How does a binder grip a surface built mostly of loops, where acids, bases and histidines lie among small hydrophobic patches? That is the problem at this site on bacterial desulfoferrodoxin, where a nanobody has to cover the greasy spots while accommodating the charges beside them.

The target sequence: MTNKLEVYKCEVCGIVAETLDEGAGEMICCGQPMQLMAERTGDPAEEKHVPFVEPLADGIIVRLGQNAAHPMEPTHFIQWVEVIVPDGRTNRQFLTPGQEPHARFTGVDPDGLIVRAMCNVHGLWRS

The starting nanobody: QVQLVESGGGLVQAGGSLKVSCAASGRAVSKISVAWFRQAPGKEREFVSGINKRGNTLYADSVKGRFTISRDNTKNTVSLQMDSLKPEDTAVYYCAAEEFARELGEREDYYLYWGQGTQVTVSS

The predicted pose of the binder on its target:
């Protein structure tokens, strides 16, 4: 069973897919089931992965994380940050190594948001 | 949550053998990457060996050919067989794990879950 907006990653090739609708099927890549990137909300080592949301005058800034910056290296970095608004809009910003681990979203009310970030090593994290 | 408990440390003479084991709970060892790190007094913690979810292994150059990492899905453990031990192998050995990484990393920040460590002492 797949649910809307789930993120899956192939263990073999590393392709990442997001489901836009639910279904009873199974996500298969490279001849085997893809791994569900379950959303994590607590960082067991150091609080770097859980998106920290700060209000701005005309939107928000999302930092990874609140007290310490996540690495932004070619082998270990935040791949994207996304905001899911209660009215159904989804805003995603891709990040690349060398950038700061944060993203600014304009025109977004901080109330009721779901904010997610994807680490290429440690998977999917949610505020 | 993944919890890791190391066991099997002890005192052994140079040239001898010892096996340390890492018992995991909260996840099957077949669904996590597990690595061994070690820290000698006054030194930084360093990577020793790892095994990923697919069973692929990686060894630090300093232990290659002497150490063997293995996984037992029935006992839910990852073990490190250490042969031809040298005084330089004396350290606290730590088990570490990560659920979502595809590949093994030699860096500590690849692993979010850590055990408390087990002491291995190799006397000359």
């Amino acid at each position: 069973m797949t649910n809307k907006l789930e993120v899956y990653k192939c263990e073999v090739c590393g392709i990442v897919a997001e489901t836009l609708d639910e279904g009873a099927g199974e996500m298969i890549c490279c001849g085997q089931p893809m791994q569900l990137m379950a959303e994590r909300t607590g960082d067991p080592a150091e609080e770097k992965h859980v998106p920290f949301v700060e209000p701005l005058a005309d939107g928000i800034i999302v930092r990874l994380g609140q007290n310490a910056a996540h690495p932004m290296e070619p082998t270990h970095f935040i791949q994207w940050v996304e905001v899911i608004v209660p009215d159904g809009r989804t805003n995603r910003q891709f990040l690349t190594p060398g950038q700061e681990p944060h993203a600014r979203f304009t025109g977004v009310d901080p109330d009721g948001l779901i904010v997610r970030a994807m680490c290429n090593v440690h998977g999917l994290w949610r505020s | 949550q993944v919890q890791l408990v190391e066991s099997g440390g002890g005192l052994v003479q140079a040239g001898g053998s010892l096996k340390v084991s890492c018992a995991a709970s909260g996840r099957a060892v077949s669904k996590i990457s597990v690595a061994w790190f070690r820290q000698a007094p006054g030194k930084e913690r360093e990577f020793v060996s790892g095994i990923n979810k697919r069973g692929n292994t990686l060894y630090a150059d300093s232990v290659k050919g002497r150490f063997t990492i293995s996984r037992d899905n029935t006992k839910n453990t990852v073990s490190l067989q250490m042969d031809s031990l040298k005084p330089e192998d004396t350290a606290v050995y730590y088990c570490a794990a990560e659920e979502f990484a595809r590949e093994l990393g030699e860096r500590e920040d690849y692993y979010l879950y850590w055990g408390q460590g087990t002491q291995v002492t190799v006397s000359s």

All structures and binding outcomes here are computed, and none has been measured. Residues are numbered sequentially along each chain, not by an antibody scheme. Substitutions are always in the nanobody, and each trial is compared with the baseline, the best design so far.

## Trial 1: Positions 110 and 112

Y110K + L112Y changes CDR3, the nanobody's third binding loop. Tyr110 rests on target Val121 and hydrogen-bonds to the Thr75 backbone, while Leu112 sits against target Pro44, His122 and Trp125. Does the variant match, exceed or fall short of the baseline?

Its predicted binding falls far short, and it cannot be placed reliably on the target. Putting a charge beside a valine may be costly, as may crowding the leucine's site with a ring.

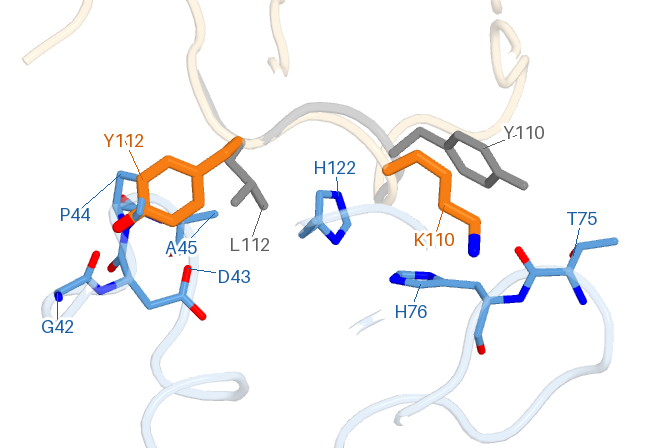
Y110K + L112Y overlaid on the baseline pose near target Pro44, Thr75 and His122, with old side chains gray, new ones orange and target residues blue. Here and below, any dashes link polar atoms that lie close in one sampled model; the text counts only contacts that most of the models share.

## Trial 2: Two arginines

R102L + R107D removes two positive charges. Arg102 touches target Lys9, Glu11, Cys13 and Gly14 and hydrogen-bonds to the Val12 backbone. Arg107 forms a salt bridge with target Glu73. Does the nanobody hold on any differently?

Yes, its predicted hold weakens. Leu102 reaches only target Lys9 and Glu11, Asp107 finds no lasting partner, and binder Asp109 leaves target His76. A new salt bridge from binder Glu99 to target Arg40 apparently cannot compensate.

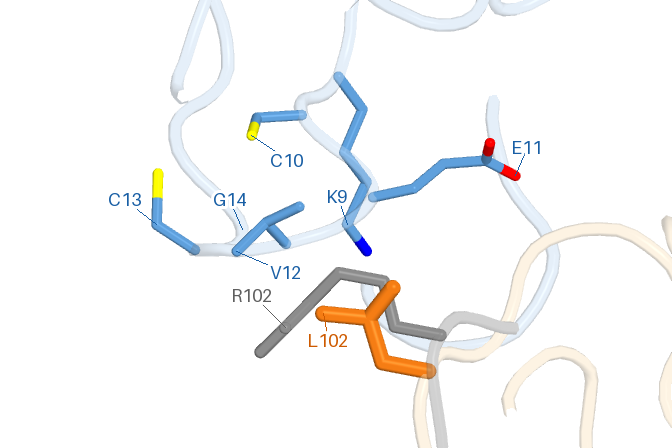
R102L beside the target stretch from Lys9 to Gly14.

## Trial 3: Positions 53, 101 and 110

In K53Q + A101G + Y110L, the outgoing Lys53 of CDR2 pairs with target Glu11 and hydrogen-bonds to Gln35. Ala101 and Tyr110 both touch target Val121, the alanine adding a hydrogen bond between backbones. Does this favor binding or disfavor it?

The prediction strongly disfavors it, leaving no dependable binding arrangement. A lost charge pair, a floppier loop and a missing ring could each contribute.

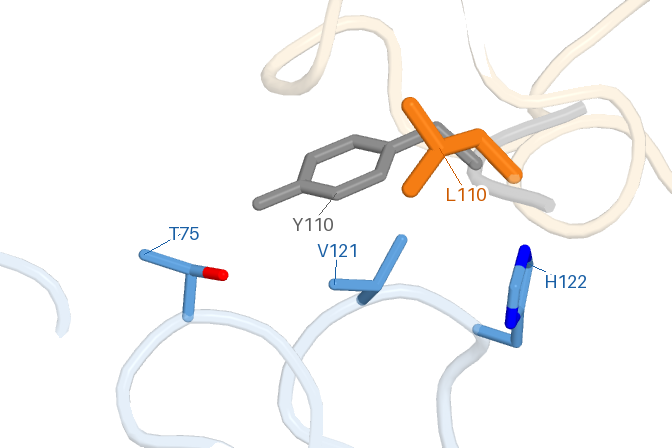
Y110L with target Thr75, Val121 and His122.

## Trial 4: Two acids

E98L + D109G replaces Glu98, which forms a salt bridge with target Arg40 and touches His122, and Asp109, whose side chain hydrogen-bonds to target His76. Is the baseline's binding kept, improved or reduced?

It is predicted to drop sharply, with no clear docking position. The acids may help hold CDR3 in register, though their roles cannot be separated here.

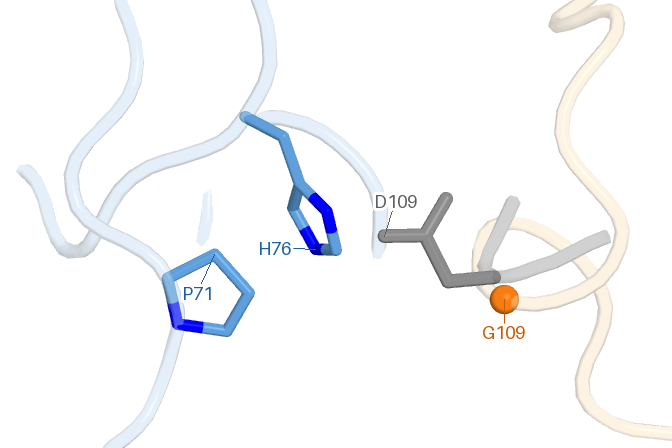
D109G near target Pro71 and His76.

## Trial 5: Back to 53, 101 and 110

K53R + A101L + Y110F revisits the lysine at target Glu11 and Gln35, the alanine at target Val121, and the tyrosine at target Thr75 and Val121. Does the grip change?

Yes, the modelled grip improves, and this becomes the baseline. Arg53 keeps the lysine's polar bonds and also lies against both partners. Phe110 stays on target Val121 without the Thr75 bond, while binder Arg107 gains a hydrogen bond to that threonine. Leu101 only grazes target Val121. Arginine's broader contact may explain the gain, but no substitution is tested alone.

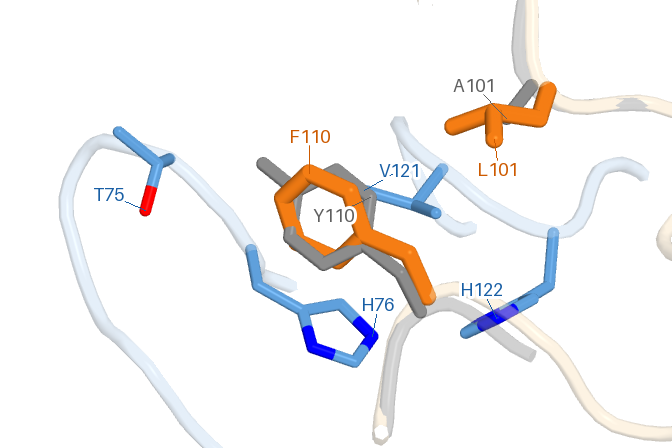
A101L + Y110F with target Thr75, His76, Val121 and His122.

## Trial 6: Positions 98 and 100

E98G + F100L removes the acid paired with target Arg40 and shrinks Phe100, whose ring nestles among target Gln35, Met37, Arg40, His122 and Gly123. Does that help binding or hurt it?

It hurts predicted binding badly, and no convincing complex forms. Leucine probably covers less of the ring's broad patch, and glycine cannot replace the salt bridge.

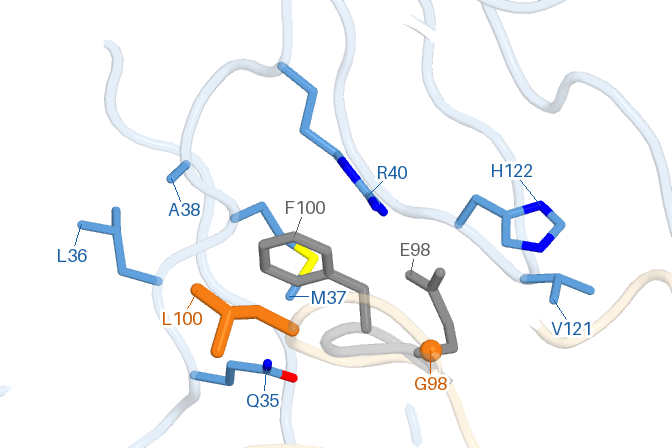
E98G + F100L overlaid on the baseline pose near target Met37, Arg40 and His122.

## Trial 7: Positions 99 and 110

E99L + F110Q alters two residues that hydrogen-bond through their backbones: Glu99 to target Gln35, and Phe110 to target His122. Phe110 also covers target Val121. Does the variant equal, beat or trail the baseline?

It trails far behind in predicted binding. All those contacts survive, and Leu99 adds one with target Arg40, but binder Arg107 lets go of target Glu73 and Thr75. Polar glutamine may make a poor cover for valine even when the two still touch.

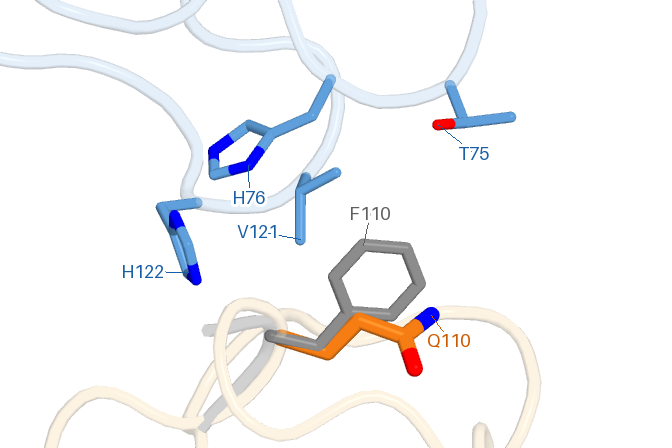
F110Q with target Thr75, His76, Val121 and His122.

## Trial 8: Positions 32, 100 and 112

I32Q + F100Y + L112A changes CDR1's Ile32, which has no regular target contact, along with the ring beside target Met37 and Arg40 and the leucine on target Pro44, His122 and Trp125. Is the hold any different?

Yes, it is expected to be much weaker, and the nanobody's placement becomes uncertain. Alanine probably leaves a gap, and Ile32 may support the loops from within. The tyrosine's own effect is hidden among these changes.

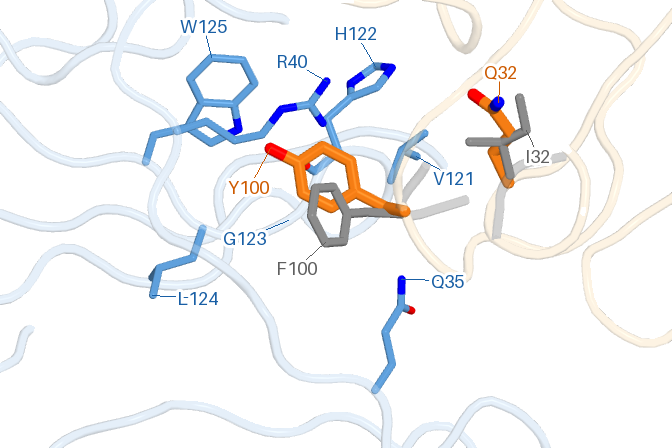
I32Q + F100Y overlaid on the baseline pose, with target Gln35, Arg40, His122 and Trp125.

## Trial 9: Neighbors in CDR3

E99Q + F100S changes Glu99, whose backbone bonds to target Gln35, and Phe100, which spans target Met37, Arg40 and His122. Is binding favored or disfavored?

It is heavily disfavored in the prediction, which offers no trustworthy pose. Glutamine could keep a backbone bond, so the likelier cause is exchanging a broad ring for small, polar serine.

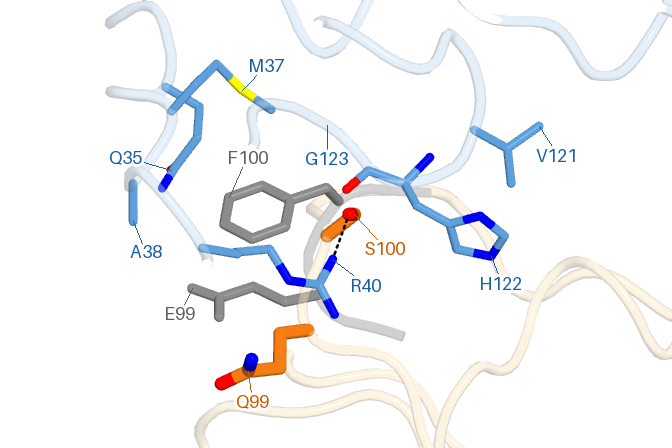
E99Q + F100S with target Gln35, Met37, Arg40 and His122.

## Trial 10: Positions 53, 101 and 113

R53Y + L101W + Y113K replaces the arginine paired with target Glu11, the leucine brushing target Val121 and the tyrosine lying on target Pro44. Does binding hold level, rise or fall?

Computed binding falls steeply, with no well-defined complex. Tyrosine cannot form the salt bridge, tryptophan may be too bulky, and lysine offers the proline no flat face.

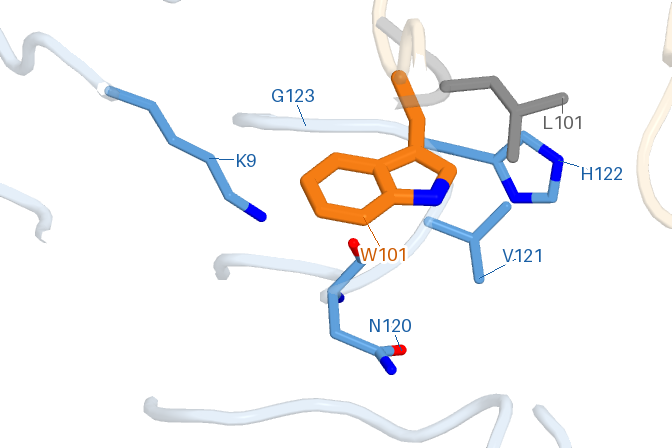
L101W overlaid on the baseline pose near target Lys9, Asn120 and Val121.

## Trial 11: Positions 100 and 102

F100Y + R102Q adds a hydroxyl to the ring beside target Met37 and Arg40. It also replaces Arg102, which contacts target Glu11, Val12 and Gly14 and lies near the positive Lys9. Does the nanobody hold on differently?

Yes, it is predicted to hold better, and both substitutions join the baseline. Tyr100 keeps the ring's contacts. Gln102 touches target Lys9 and Glu11 and hydrogen-bonds to Gln35, which loses its bond to binder Arg53. Binder Leu101 gains a backbone bond to target Val121. Relieving charge repulsion while still hydrogen-bonding is a plausible reason, though the tyrosine may contribute.

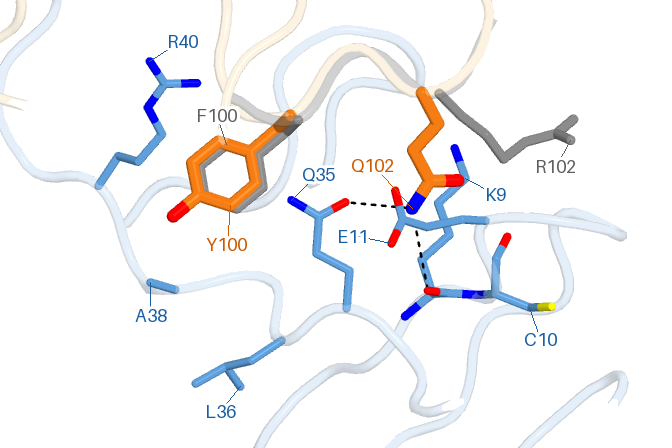
F100Y + R102Q with target Lys9, Glu11, Gln35 and Arg40.

## Trial 12: Positions 102 and 107

Q102S + R107P shortens the glutamine at target Lys9, Glu11 and Gln35 and removes the arginine bonded to target Glu73 and Thr75. Does this work for binding or against it?

It works strongly against predicted binding. Ser102 hardly reaches target Glu11, and Pro107 has no consistent contact. Binder Tyr100 gains a bond to the target Ala38 backbone but leaves His122, and binder Leu101 loses its backbone bond. Serine may be too short, and proline may distort the loop.

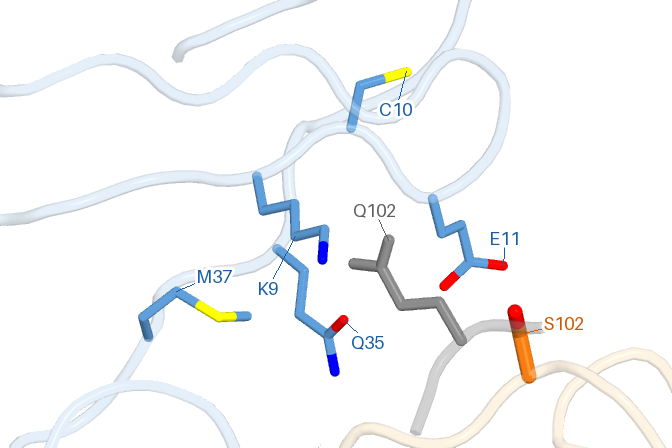
Q102S near target Lys9, Glu11 and Gln35.

## Trial 13: Two tryptophans

F110W + L112W enlarges Phe110, now against target His76 and Val121, and Leu112, against target Pro44, His122 and Trp125. Does the variant match, surpass or fall below the baseline?

Its modelled binding falls far below, without a settled position on the target. There may be too little room for two tryptophans around target His122.

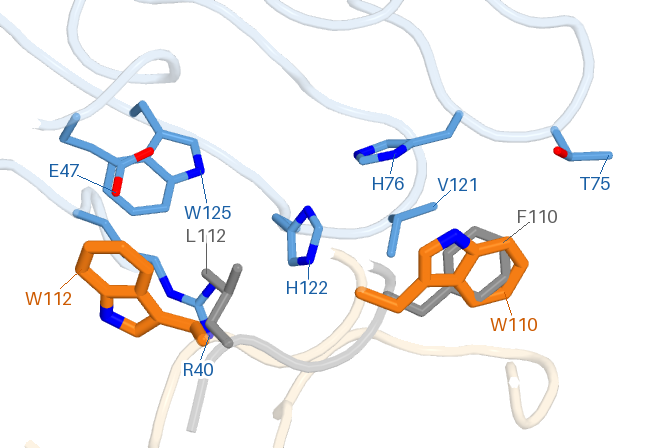
F110W + L112W with target His76, Val121, His122 and Trp125.

## Trial 14: Positions 53, 103 and 112

R53Y + E103S + L112F replaces the arginine at target Glu11 and Gln35, a glutamate with no lasting target contact, and the leucine beside target Pro44 and Trp125. Does the grip shift?

Yes, the predicted grip is far poorer, and no reliable pose emerges. Losing the salt bridge or forcing a ring into the leucine's site could account for it.

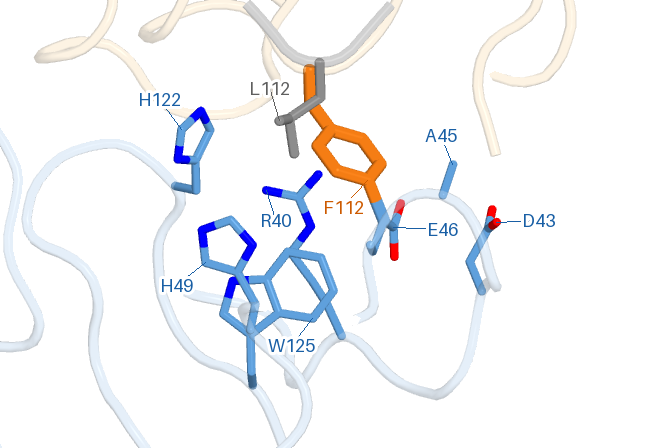
L112F near target His49, His122 and Trp125.

## Trial 15: Positions 54 and 100

R54Y + Y100W changes Arg54, which touches target Glu11 and bonds to its backbone, and Tyr100, set among target Gln35, Met37, Arg40, His122 and Gly123. Does binding benefit or suffer?

It is predicted to suffer greatly. Tyr54 still touches and hydrogen-bonds to target Glu11, but Trp100 loses target Arg40, and binder Glu99 and Leu101 lose their backbone bonds to the target. The larger ring may be displacing its neighbors.

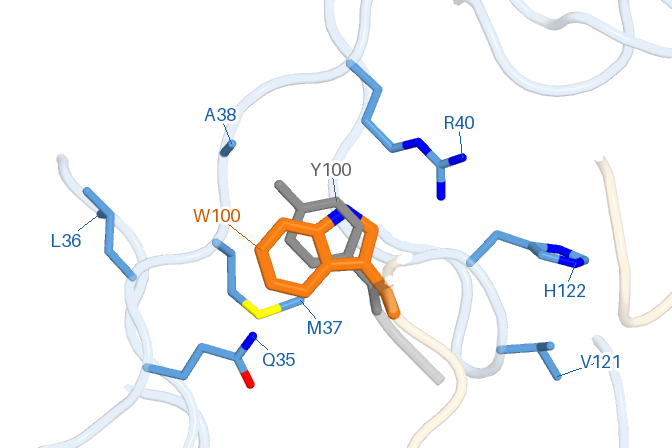
Y100W with target Gln35, Met37, Arg40 and His122.

## Trial 16: Positions 102 and 110

Q102L + F110Y replaces the glutamine bonded to target Gln35 and returns a hydroxyl to the ring on target His76 and Val121. Is binding the same, stronger or weaker?

The prediction is weaker. Tyr110 regains its bond to the target Thr75 backbone. Leu102 touches target Lys9 and Glu11 but cannot bond to Gln35, and binder Leu101 loses its backbone bond. Those losses seem to outweigh any benefit from the hydroxyl.

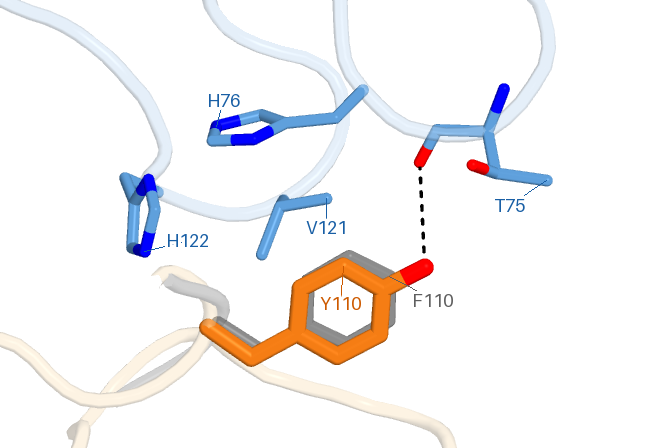
F110Y with target Thr75, His76, Val121 and His122.

## Trial 17: Positions 56 and 107

N56R + R107E replaces Asn56, which has no steady partner on the target, and reverses the charge of Arg107, which bonds to target Glu73 and Thr75. Does the hold change?

Yes, the predicted hold improves, making this the baseline. Neither new residue touches the target consistently, so the contacts do not explain the gain. The salt bridge to target Glu73 appears dispensable.

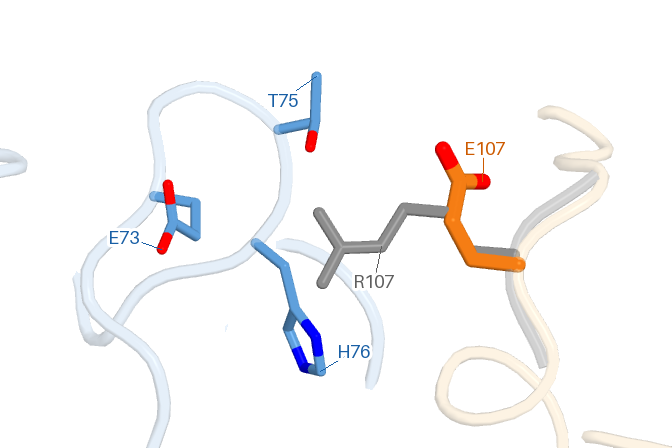
R107E with target Glu73, Thr75 and His76.

## Trial 18: Positions 98, 100 and 102

E98Q + Y100F + Q102L neutralizes the acid paired with target Arg40, trims the ring beside target Met37, and replaces the glutamine bonded to target Gln35 and the Lys9 backbone. Does this favor binding or disfavor it?

The prediction disfavors it by a wide margin, and the docking becomes uncertain. Phe100 and Leu102 have each appeared in well-defined complexes, which casts suspicion on the lost charge at 98 without proving it responsible.

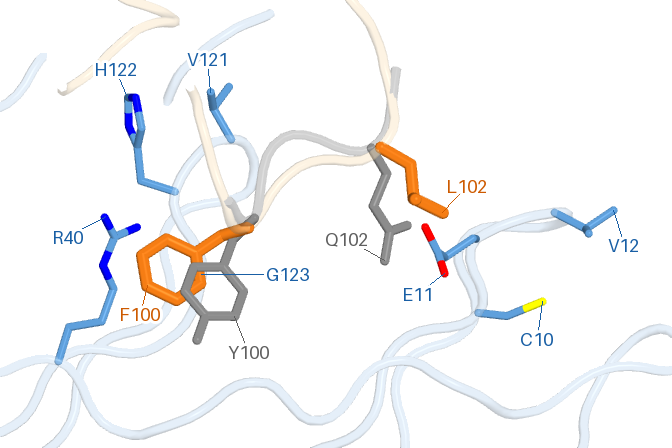
Y100F + Q102L overlaid on the baseline pose near target Glu11, Arg40 and His122.

## What this target wants

The best design comes from trial 17 and carries K53R + N56R + F100Y + A101L + R102Q + R107E + Y110F. Its interface is modelled with confidence, and its predicted binding is far better than that of the starting nanobody.

Its sequence: QVQLVESGGGLVQAGGSLKVSCAASGRAVSKISVAWFRQAPGKEREFVSGINRRGRTLYADSVKGRFTISRDNTKNTVSLQMDSLKPEDTAVYYCAAEEYLQELGEEEDFYLYWGQGTQVTVSS

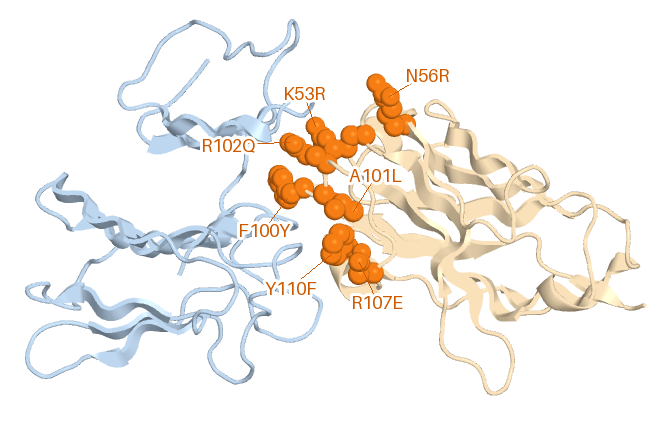
The final complex, with the target pale blue, the binder pale orange and side chains that differ from the start as orange spheres.

Because substitutions always come in groups here, preferences at single positions are inferences. The predictions favor a CDR3 fitted closely around target His122: tyrosine or phenylalanine at 100 against target Met37 and Arg40, one of the same two rings at 110 on target Val121, and leucine at 112 against target Pro44 and Trp125. The best combination uses Tyr100 and Phe110, and keeps Tyr113 on the target's Pro44.

Around that core, they favor matched polar groups: arginine at 53 for target Glu11, glutamate at 98 for target Arg40, aspartate at 109 for target His76, and neutral glutamine at 102 between target Lys9 and Gln35. Position 107 needs no direct contact.

The changes to avoid, by these predictions, are tryptophan in the core, nonaromatic residues at 100 or 110, a ring or an alanine at 112, and loss of the charge at 53 or 98.